# Antibody substitutions against an Smr domain-containing protein

A glutamate near the end of a helix gives this site a distinctive negative charge, which the starting binder meets with an arginine. The target is an Smr domain-containing protein from Mycoplasmopsis, and the binder is an antibody Fv. Every structure and binding outcome described here is a computational prediction, not a measurement.

Target sequence: MIMTKTIDLHKLNVEQATSKVILALSEAQEKKLTSLEIITGYGSGALRARTLELLESENLTYIEEGPMVIVYFFNNNEDENDDNFSDIEYQKKFQ

Starting binder: VH: QVQLQESGPGLVAPSQSLSITCTVSGFSLTSFAVNWVRQPPGKGLEWLGMILFSGGTYYNSALKSRLSISKDNSKSQVFLKMNSLHTDDTARYYCARLGADEWGYWGQGTTLTVSS VL: DIVLTQSPASLSASVGETVTITCRASGNIEGLLAWYQQKQGKSPQLLVYYASSLADGVPSRFSGSGSGTQYSLKINSLQPDDFGSYYCQHLVGLEVTFGGGTKLEIK

Backbone model:
């Protein structure tokens, strides 16, 4: 079952946004979400930059798509489809 | 069943170091952050620090110079070390897991007394 | 560096009464606030997260509200099991802050 959550960082300062991202990552792990969509806004603003730094420091896989950063959780699928699913997610990240 | 259990020395002299272990079960330390919180007798809750999924650590800025948090993912253990103990460090020490509902899972706590 | 100020510090009430506990933040926290209950001799238990969402298993007589810098926990129809201490909590960046607590005692 594909489970996705979206959070919106618009109008938050960098510290508020960091807090919201960490809470959402914890929820994603507990609820075994397949992805987390993070609305950071357009461009290379401070919210986006800090979000990417946090995701990279946590070794998480993500893609950037318009005003969004999309995080994928490969370990939340627990069978042989995880290998195939991980290959698909890898290709999406680098296309 | 998600469980956390703290274990520590109970009594320590001033100026010495504290080591407390949080042993967890029912979840992986590679997927969940763990926090340390203390409570002096009759007082409120004070956050000490956290260790994130990847092992990154963050500390209460007032205590950062004395604190160290580490973990062993394969043993399901999180470690709290605090140096240069004072009598004001006497408290009950808890570990807690950050989850979907924030901190829904806490250990029962272990008491530390710092006394000469 | 957000400071959470809880009031009152202590409160006496009777079973069946309704009480409200407040938490004021020194800056806008956008509803990123949790409430915990701690009964004597026990670990804290989560009641409310994101200002107004009830944690699983929490009776509906508990409710959280607020926005910006002002937040409240309301307990309707107090039961004997509700007496204890209550704490608000905020995650600020990667640092956690608790309020000073409110002790709720039986009258």

Residues are numbered sequentially along each chain, not by an antibody scheme. Binder residues are labelled heavy or light, and all others belong to the target.

The glutamate is Glu30, and its partner is heavy Arg97. The site follows one helix from Val14 to Lys31 and includes the end of another around Ser57 and Glu58. The light chain lies near Glu15, Gln16 and Ser19, heavy CDR-H1 and CDR-H3 near Glu30, and heavy CDR-H2 near Glu58. Each trial is compared with the parent, the best design up to that point.

## 1. Light V92I

Following light V92I, the complex shows greatly improved predicted binding. Light Val92, in CDR-L3, only grazes Glu15 and Ser19, whereas isoleucine packs against Glu15. The added carbon probably closes a gap against the helix while preserving the β-branched shape. This variant becomes the parent.

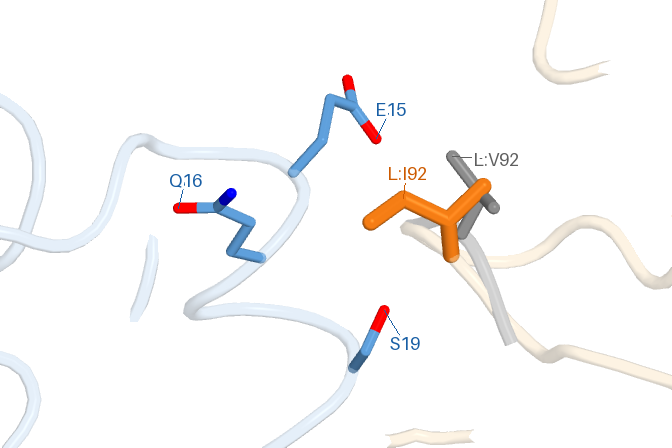
Light V92I is shown with target Glu15, Gln16 and Ser19, with the old side chain in gray, the new one in orange and target residues in blue. Dashes in these pictures mark polar contacts in a single prediction; the description keeps to bonds found in a majority of the models.

## 2. Heavy L98N and light E30Y

The variant with heavy L98N and light E30Y is set against the parent, and its predicted binding is far inferior. In the parent, heavy Leu98 of CDR-H3 rests on Ser26, and light Glu30 of CDR-L1 lies against Leu12 and Gln16. The variant cannot be placed reliably on the target. Either the loss of leucine's nonpolar surface or the bulk of tyrosine could be responsible, and neither is kept.

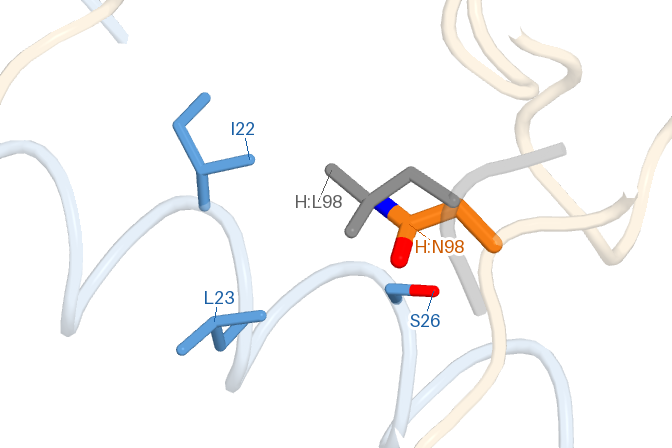
Heavy L98N is shown with target Ile22, Leu23 and Ser26.

## 3. Heavy F32N

For the heavy F32N variant, the computed strength of binding shrinks sharply. Heavy Phe32, in CDR-H1, lays its ring against Gln29 and Glu30, and with asparagine no dependable binding mode emerges. Polar target residues still offer nonpolar methylene groups, which a broad ring probably covers better than a short amide. The parent is retained.

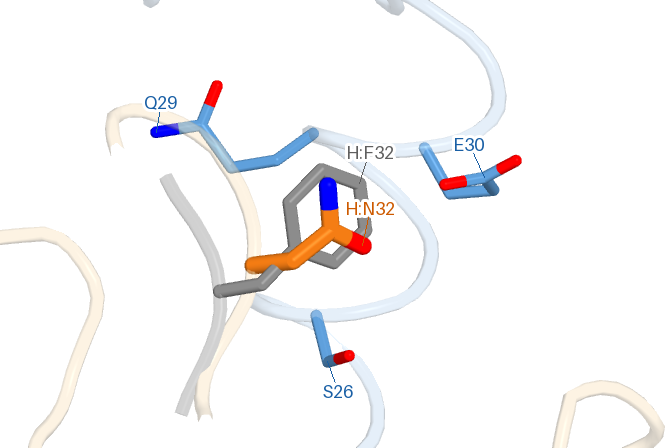
Heavy F32N is shown with target Ser26, Gln29 and Glu30.

## 4. Heavy G56T and light L91P

Heavy G56T and light L91P, applied together, yield a binder predicted to be tighter. Heavy Gly56, in CDR-H2, has no stable contact with the target. Threonine hydrogen-bonds to Ser57, including its backbone, and both packs against and hydrogen-bonds to Glu58. In CDR-L3, light Pro91 gives up the leucine's packing on Ser19, Ile22 and Leu23 and its backbone hydrogen bond to Ser19.

Nearby, heavy Gly55 gains a backbone hydrogen bond to Glu58, heavy Ser54 trades the backbone of Ser57 for that of Glu58, and heavy Phe53 reaches Ser26. Heavy Ser31 and Phe32 leave Gln29. The richer network at the helix end plausibly outweighs the losses, although neither substitution is tested alone. Both enter the parent.

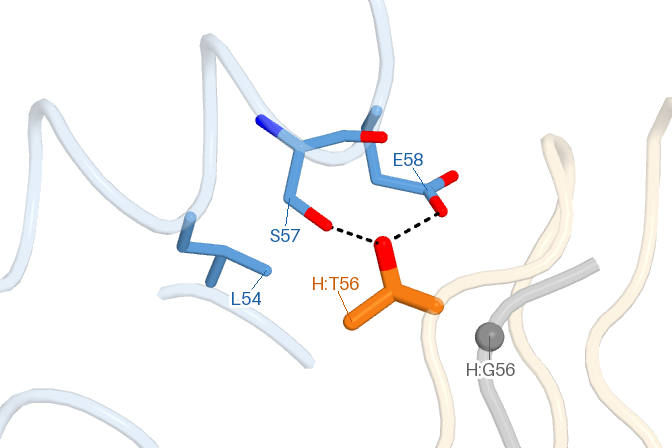
Heavy G56T is shown with target Leu54, Ser57 and Glu58.

## 5. Heavy T30V and F53V

The pairing of heavy T30V and F53V is predicted to underperform the parent by a wide margin. Heavy Thr30, in CDR-H1, only brushes Gln29, while heavy Phe53, in CDR-H2, covers Leu25, Ser26 and Gln29 and bonds to Glu58 through its backbone. The variant's placement is uncertain. Valine probably cannot span the surface that the ring covers, but the change at heavy position 30 may also contribute. Both are discarded.

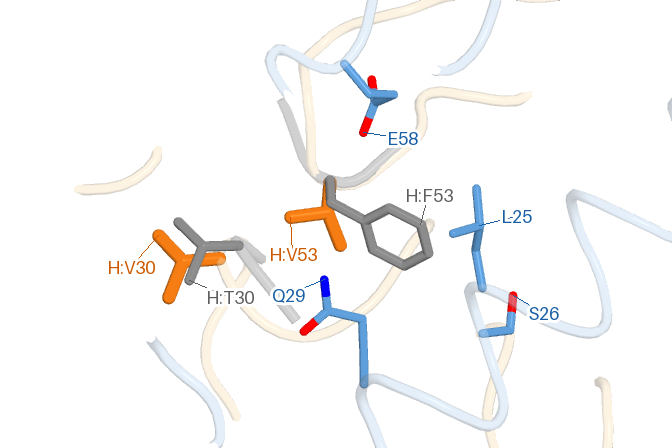
Heavy F53V and T30V are shown with target Leu25, Ser26, Gln29 and Glu58, with the variant laid onto the parent's pose.

## 6. Heavy A100P

Following heavy A100P, the modelled complex shows severely impaired binding. Heavy Ala100, in CDR-H3, packs against Glu27 and Glu30 and makes a backbone hydrogen bond to Glu30. Proline only skims Ser26 and Glu30. The heavy Arg97 salt bridge also disappears, as do the contacts of heavy Leu98 with Ser26 and heavy Tyr58 with Ile22. Proline has no backbone NH to donate and restricts loop geometry, which could explain such widespread losses. Alanine stays.

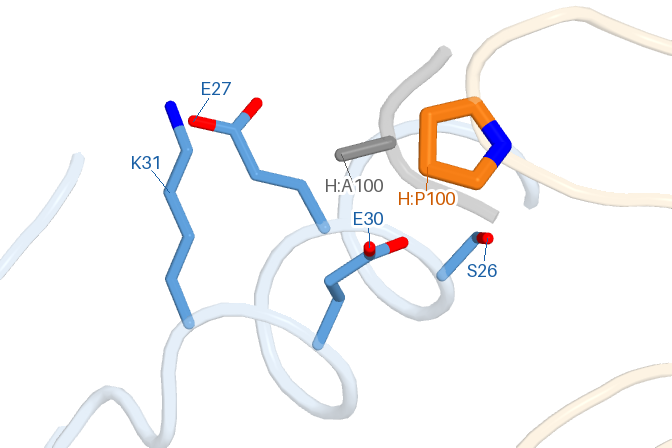
Heavy A100P is shown with target Ser26, Glu27, Glu30 and Lys31.

## 7. Heavy F53Y

The heavy F53Y variant is set against the parent, and its computed binding is far inferior. The phenylalanine fits against Leu25, Ser26 and Gln29, but with tyrosine no trustworthy complex is obtained. The added hydroxyl may lack room or be buried without a partner. Together with trial 5, this suggests a close fit for phenylalanine itself, which is retained.

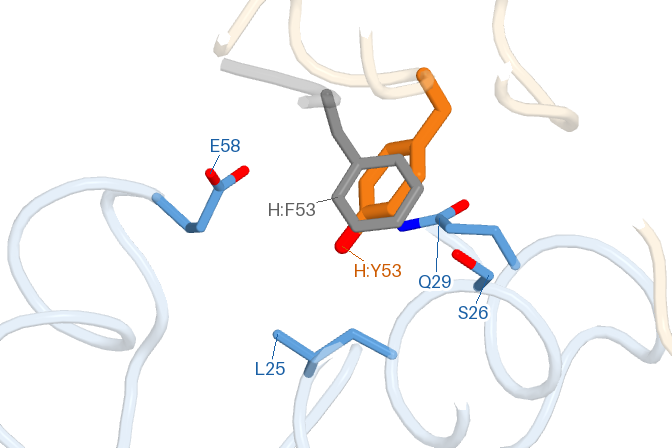
Heavy F53Y is shown with target Leu25, Ser26, Gln29 and Glu58.

## 8. Heavy F32R and T56Y

For the variant with heavy F32R and T56Y, predicted binding strength falls steeply. The parent has heavy Phe32 against Glu30 and heavy Thr56 bonded to Ser57 and Glu58, and the variant settles into no clear pose. Arginine complements the charge of Glu30 but removes the phenyl ring, while tyrosine puts its hydroxyl much farther from the backbone than threonine does. Either could be harmful, and neither is kept.

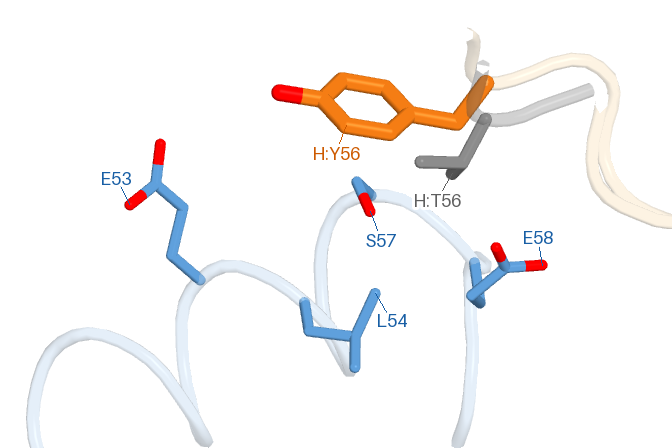
Heavy T56Y is shown with target Glu53, Leu54, Ser57 and Glu58.

## 9. Heavy F32Y and A100L

Heavy F32Y and A100L together yield a binder predicted to be much looser. Heavy Phe32 and Ala100 both lie against Glu30 in the parent, with the alanine also touching Glu27. The variant has no well-defined position on the target. Both replacements add bulk near the same glutamate, so crowding is plausible, but their effects cannot be separated. The parent stands.

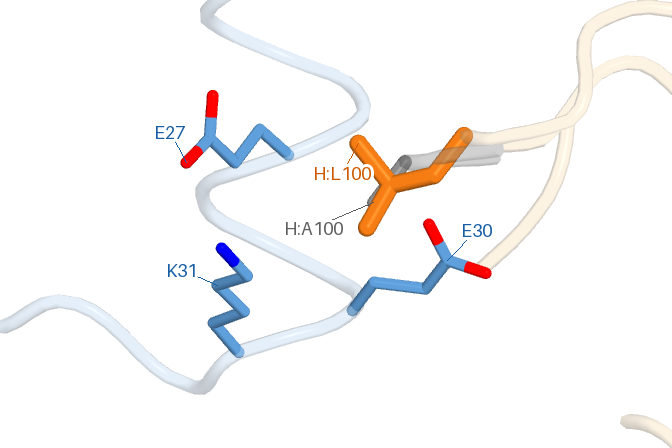
Heavy A100L is shown with target Glu27, Glu30 and Lys31.

## 10. Heavy L52I

Heavy L52I is predicted to fall far short of the parent. Leucine and isoleucine both pack against Ile22 and Glu58, so the differences lie elsewhere in CDR-H2. Heavy Phe53 and Gly55 lose their backbone hydrogen bonds to Glu58, and heavy Thr56 loses its bond to the Ser57 backbone. Moving the branch closer to the main chain probably distorts the loop. Leucine stays.

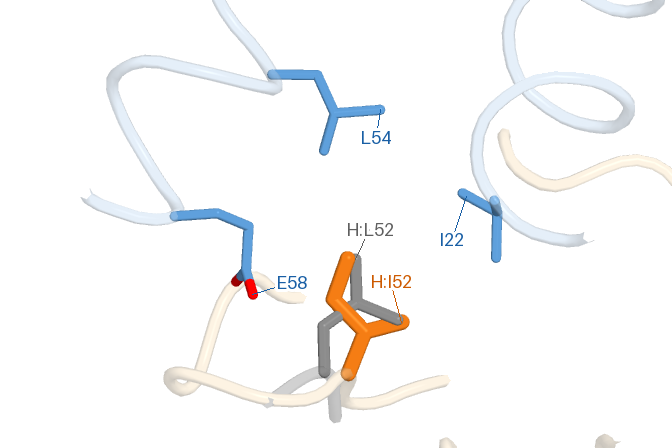
Heavy L52I is shown with target Ile22, Leu54 and Glu58.

## 11. Heavy R97Y

Following heavy R97Y, the complex shows impaired predicted binding. Heavy Arg97, in CDR-H3, forms a salt bridge with Glu30, which the neutral tyrosine hardly reaches. Heavy Glu102 and light Tyr50 gain packing against Leu23, but this apparently does not compensate for leaving the carboxylate without its charged partner. Arginine is retained.

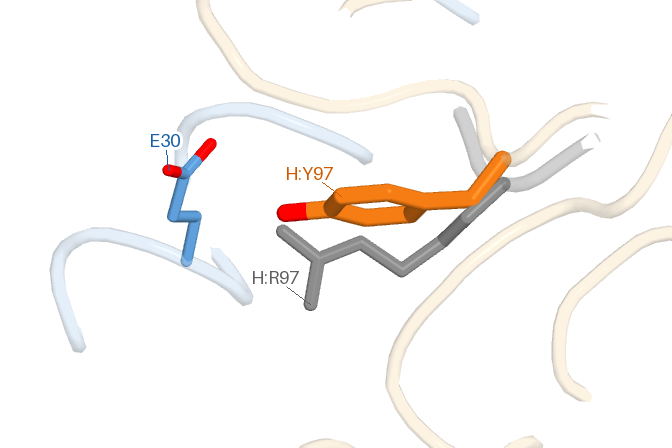
Heavy R97Y is shown with target Glu30.

## 12. Heavy T56V and G99P

The variant with heavy T56V and G99P is set against the parent, and its modelled binding is far inferior. No reliable complex is obtained. Valine resembles threonine in shape but has no hydroxyl to offer Ser57 and Glu58. Heavy Gly99 makes only glancing contact with Ser26 and Glu30, yet proline there could force CDR-H3 into another conformation. The cause is unresolved, and both are dropped.

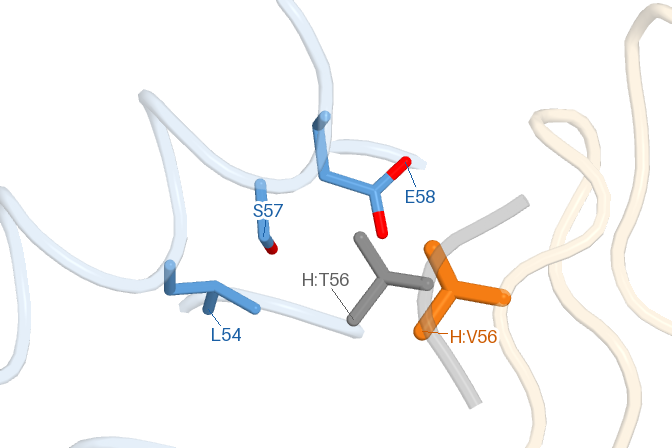
Heavy T56V is shown with target Leu54, Ser57 and Glu58.

## 13. Heavy T56P and Y58L

For the variant with heavy T56P and Y58L, expected binding strength shrinks greatly. Its pose is too uncertain to assign contacts. Proline removes both the hydroxyl and the backbone NH that heavy Thr56 presents to the helix end. Leucine replaces the ring of heavy Tyr58, also in CDR-H2, which lies against Thr18 and Ile22. Either loss could account for the result, and the parent is unchanged.

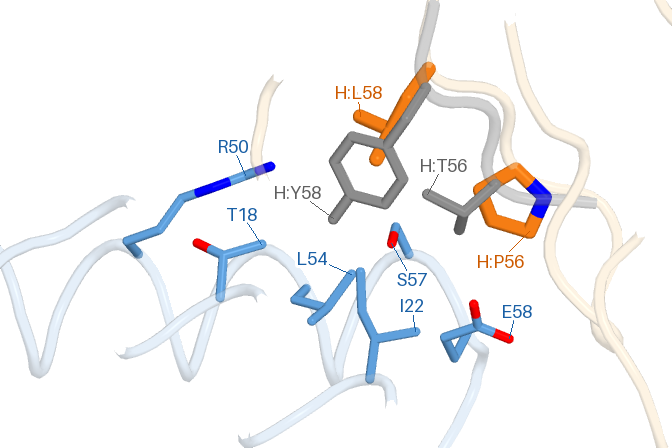
Heavy T56P and Y58L are shown with target Thr18, Ile22, Arg50, Leu54, Ser57 and Glu58.

## 14. Heavy S54A

Heavy S54A, applied to the parent, yields a tighter binder in the prediction. Alanine keeps the serine's packing and backbone hydrogen bond with Glu58, but loses the side-chain bond to that residue's backbone. The contacts alone do not explain the gain. One possibility is that the hydroxyl costs more to strip of water than its bond repays. This variant becomes the parent.

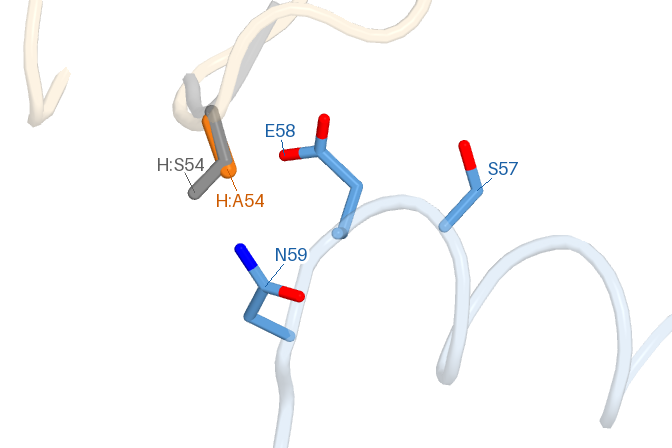
Heavy S54A is shown with target Ser57, Glu58 and Asn59.

## 15. Heavy A100S and light E30V

The pairing of heavy A100S and light E30V is predicted to roughly match the parent. Heavy Ser100 keeps the backbone hydrogen bond to Glu30 and adds one from its hydroxyl, but no longer packs against Glu27. Light Val30 sits against Gln16, which the glutamate now only grazes, and light Leu32 gains contact with Ser19. The heavy Arg97 salt bridge is lost, as is the unfavorable approach of heavy Asp101 to Glu30. These changes appear to cancel, and neither substitution is adopted.

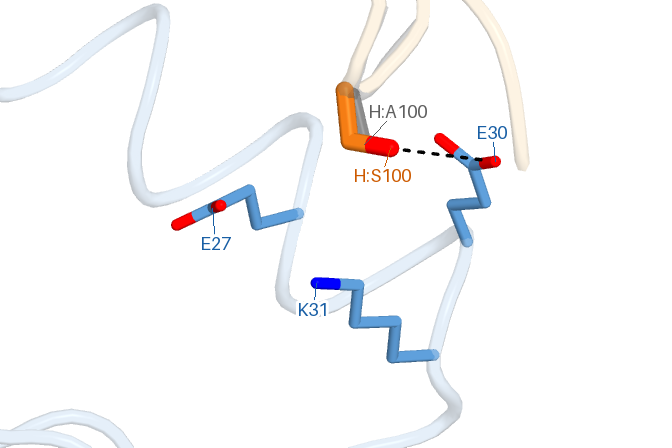
Heavy A100S is shown with target Glu27, Glu30 and Lys31.

## 16. Heavy R97H

Following heavy R97H, the computed complex shows impaired binding. Histidine, shorter than arginine and mostly uncharged at neutral pH, makes no lasting target contact. Heavy Asp101 no longer approaches Glu30, but that relief seems insufficient. As with tyrosine in trial 11, the likely cost is a salt bridge lost with nothing to replace it. Arginine stays.

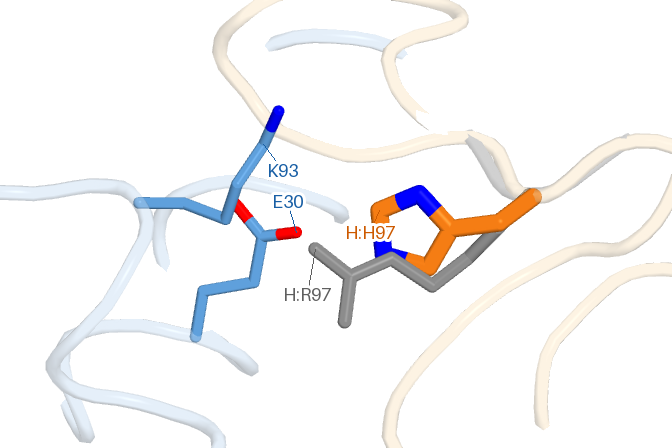
Heavy R97H is shown with target Glu30 and Lys93, with the parent binder laid onto the new pose.

## 17. Heavy Y58F

The heavy Y58F variant is set against the parent, and its predicted binding is essentially indistinguishable. Both rings pack against Ile22, and phenylalanine also reaches Leu54. The hydroxyl therefore seems dispensable on this nonpolar patch, and the extra contact brings no clear benefit. The parent keeps tyrosine.

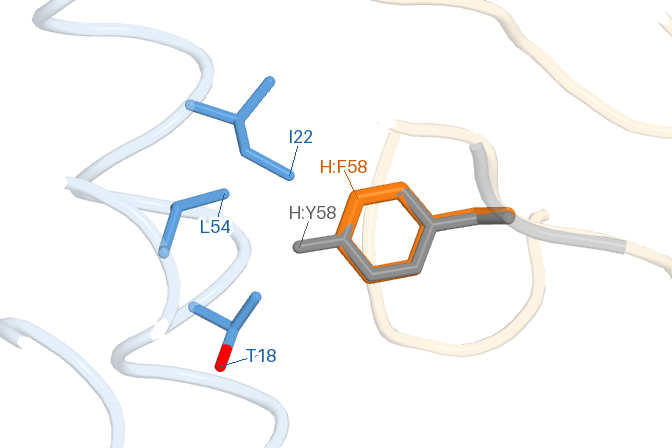
Heavy Y58F is shown with target Thr18, Ile22 and Leu54.

## 18. Heavy A100S

For heavy A100S alone, the predicted strength of binding persists at about the parent's level. Serine again adds a side-chain hydrogen bond to Glu30 and gives up the packing on Glu27, while the heavy Arg97 salt bridge and the repulsion from heavy Asp101 both vanish. Light Leu94 gains a backbone hydrogen bond to Glu15. The hydroxyl may stand in for arginine as a partner to Glu30, and comparison with trial 15 suggests that light E30V has little effect. Alanine is retained.

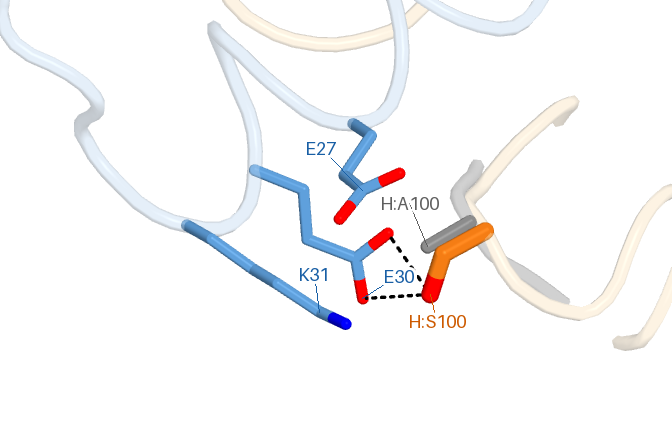
Heavy A100S is shown with target Glu27, Glu30 and Lys31.

## The final design and what the target favors

The best design is the trial 14 variant, which carries heavy S54A and G56T with light L91P and V92I. Its interface is modelled with confidence, and its predicted binding is far better than that of the starting binder.

Final binder: VH: QVQLQESGPGLVAPSQSLSITCTVSGFSLTSFAVNWVRQPPGKGLEWLGMILFAGTTYYNSALKSRLSISKDNSKSQVFLKMNSLHTDDTARYYCARLGADEWGYWGQGTTLTVSS VL: DIVLTQSPASLSASVGETVTITCRASGNIEGLLAWYQQKQGKSPQLLVYYASSLADGVPSRFSGSGSGTQYSLKINSLQPDDFGSYYCQHPIGLEVTFGGGTKLEIK

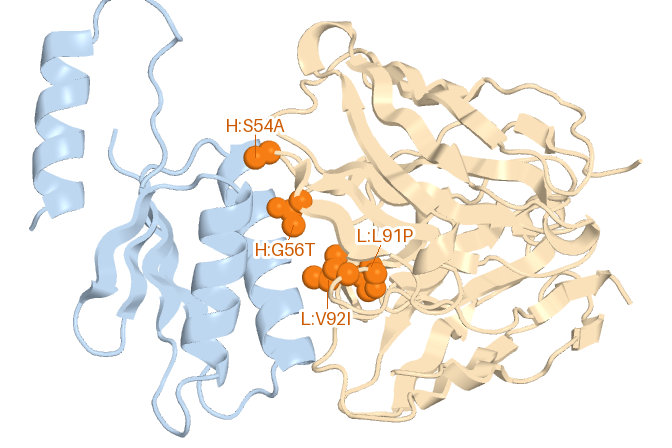
The whole final complex is shown with the target in pale blue, the binder in pale orange and the side chains that differ from the start as orange spheres.

At the helix end formed by Ser57 and Glu58, the predictions favor a CDR-H2 loop that supplies backbone hydrogen bonds from heavy positions 53 to 56. Leucine at heavy 52 appears to preserve that shape, and alanine is preferred to serine at heavy 54. Threonine at heavy 56 adds a short hydrogen-bonding side chain, although every change there is tested alongside another.

Along the main helix, the predictions favor closely fitted nonpolar groups. These are phenylalanine at heavy 53 against Leu25, Ser26 and Gln29, phenylalanine at heavy 32 against Glu30, and tyrosine or phenylalanine at heavy 58 against Ile22. Isoleucine is preferred to valine at light 92, where it finally rests on Ser19 and Leu23. Heavy Leu98 covers Ser26, but its contribution is not isolated.

Glu30 appears to need polar partners, supplied by arginine at heavy 97 and a small residue with a free backbone NH, alanine or serine, at heavy 100. The predictions disfavor proline at heavy 100, tyrosine or histidine at heavy 97, and asparagine at heavy 32. They also warn against seemingly conservative changes in CDR-H2, where isoleucine at heavy 52 and tyrosine at heavy 53 each carry a large predicted cost.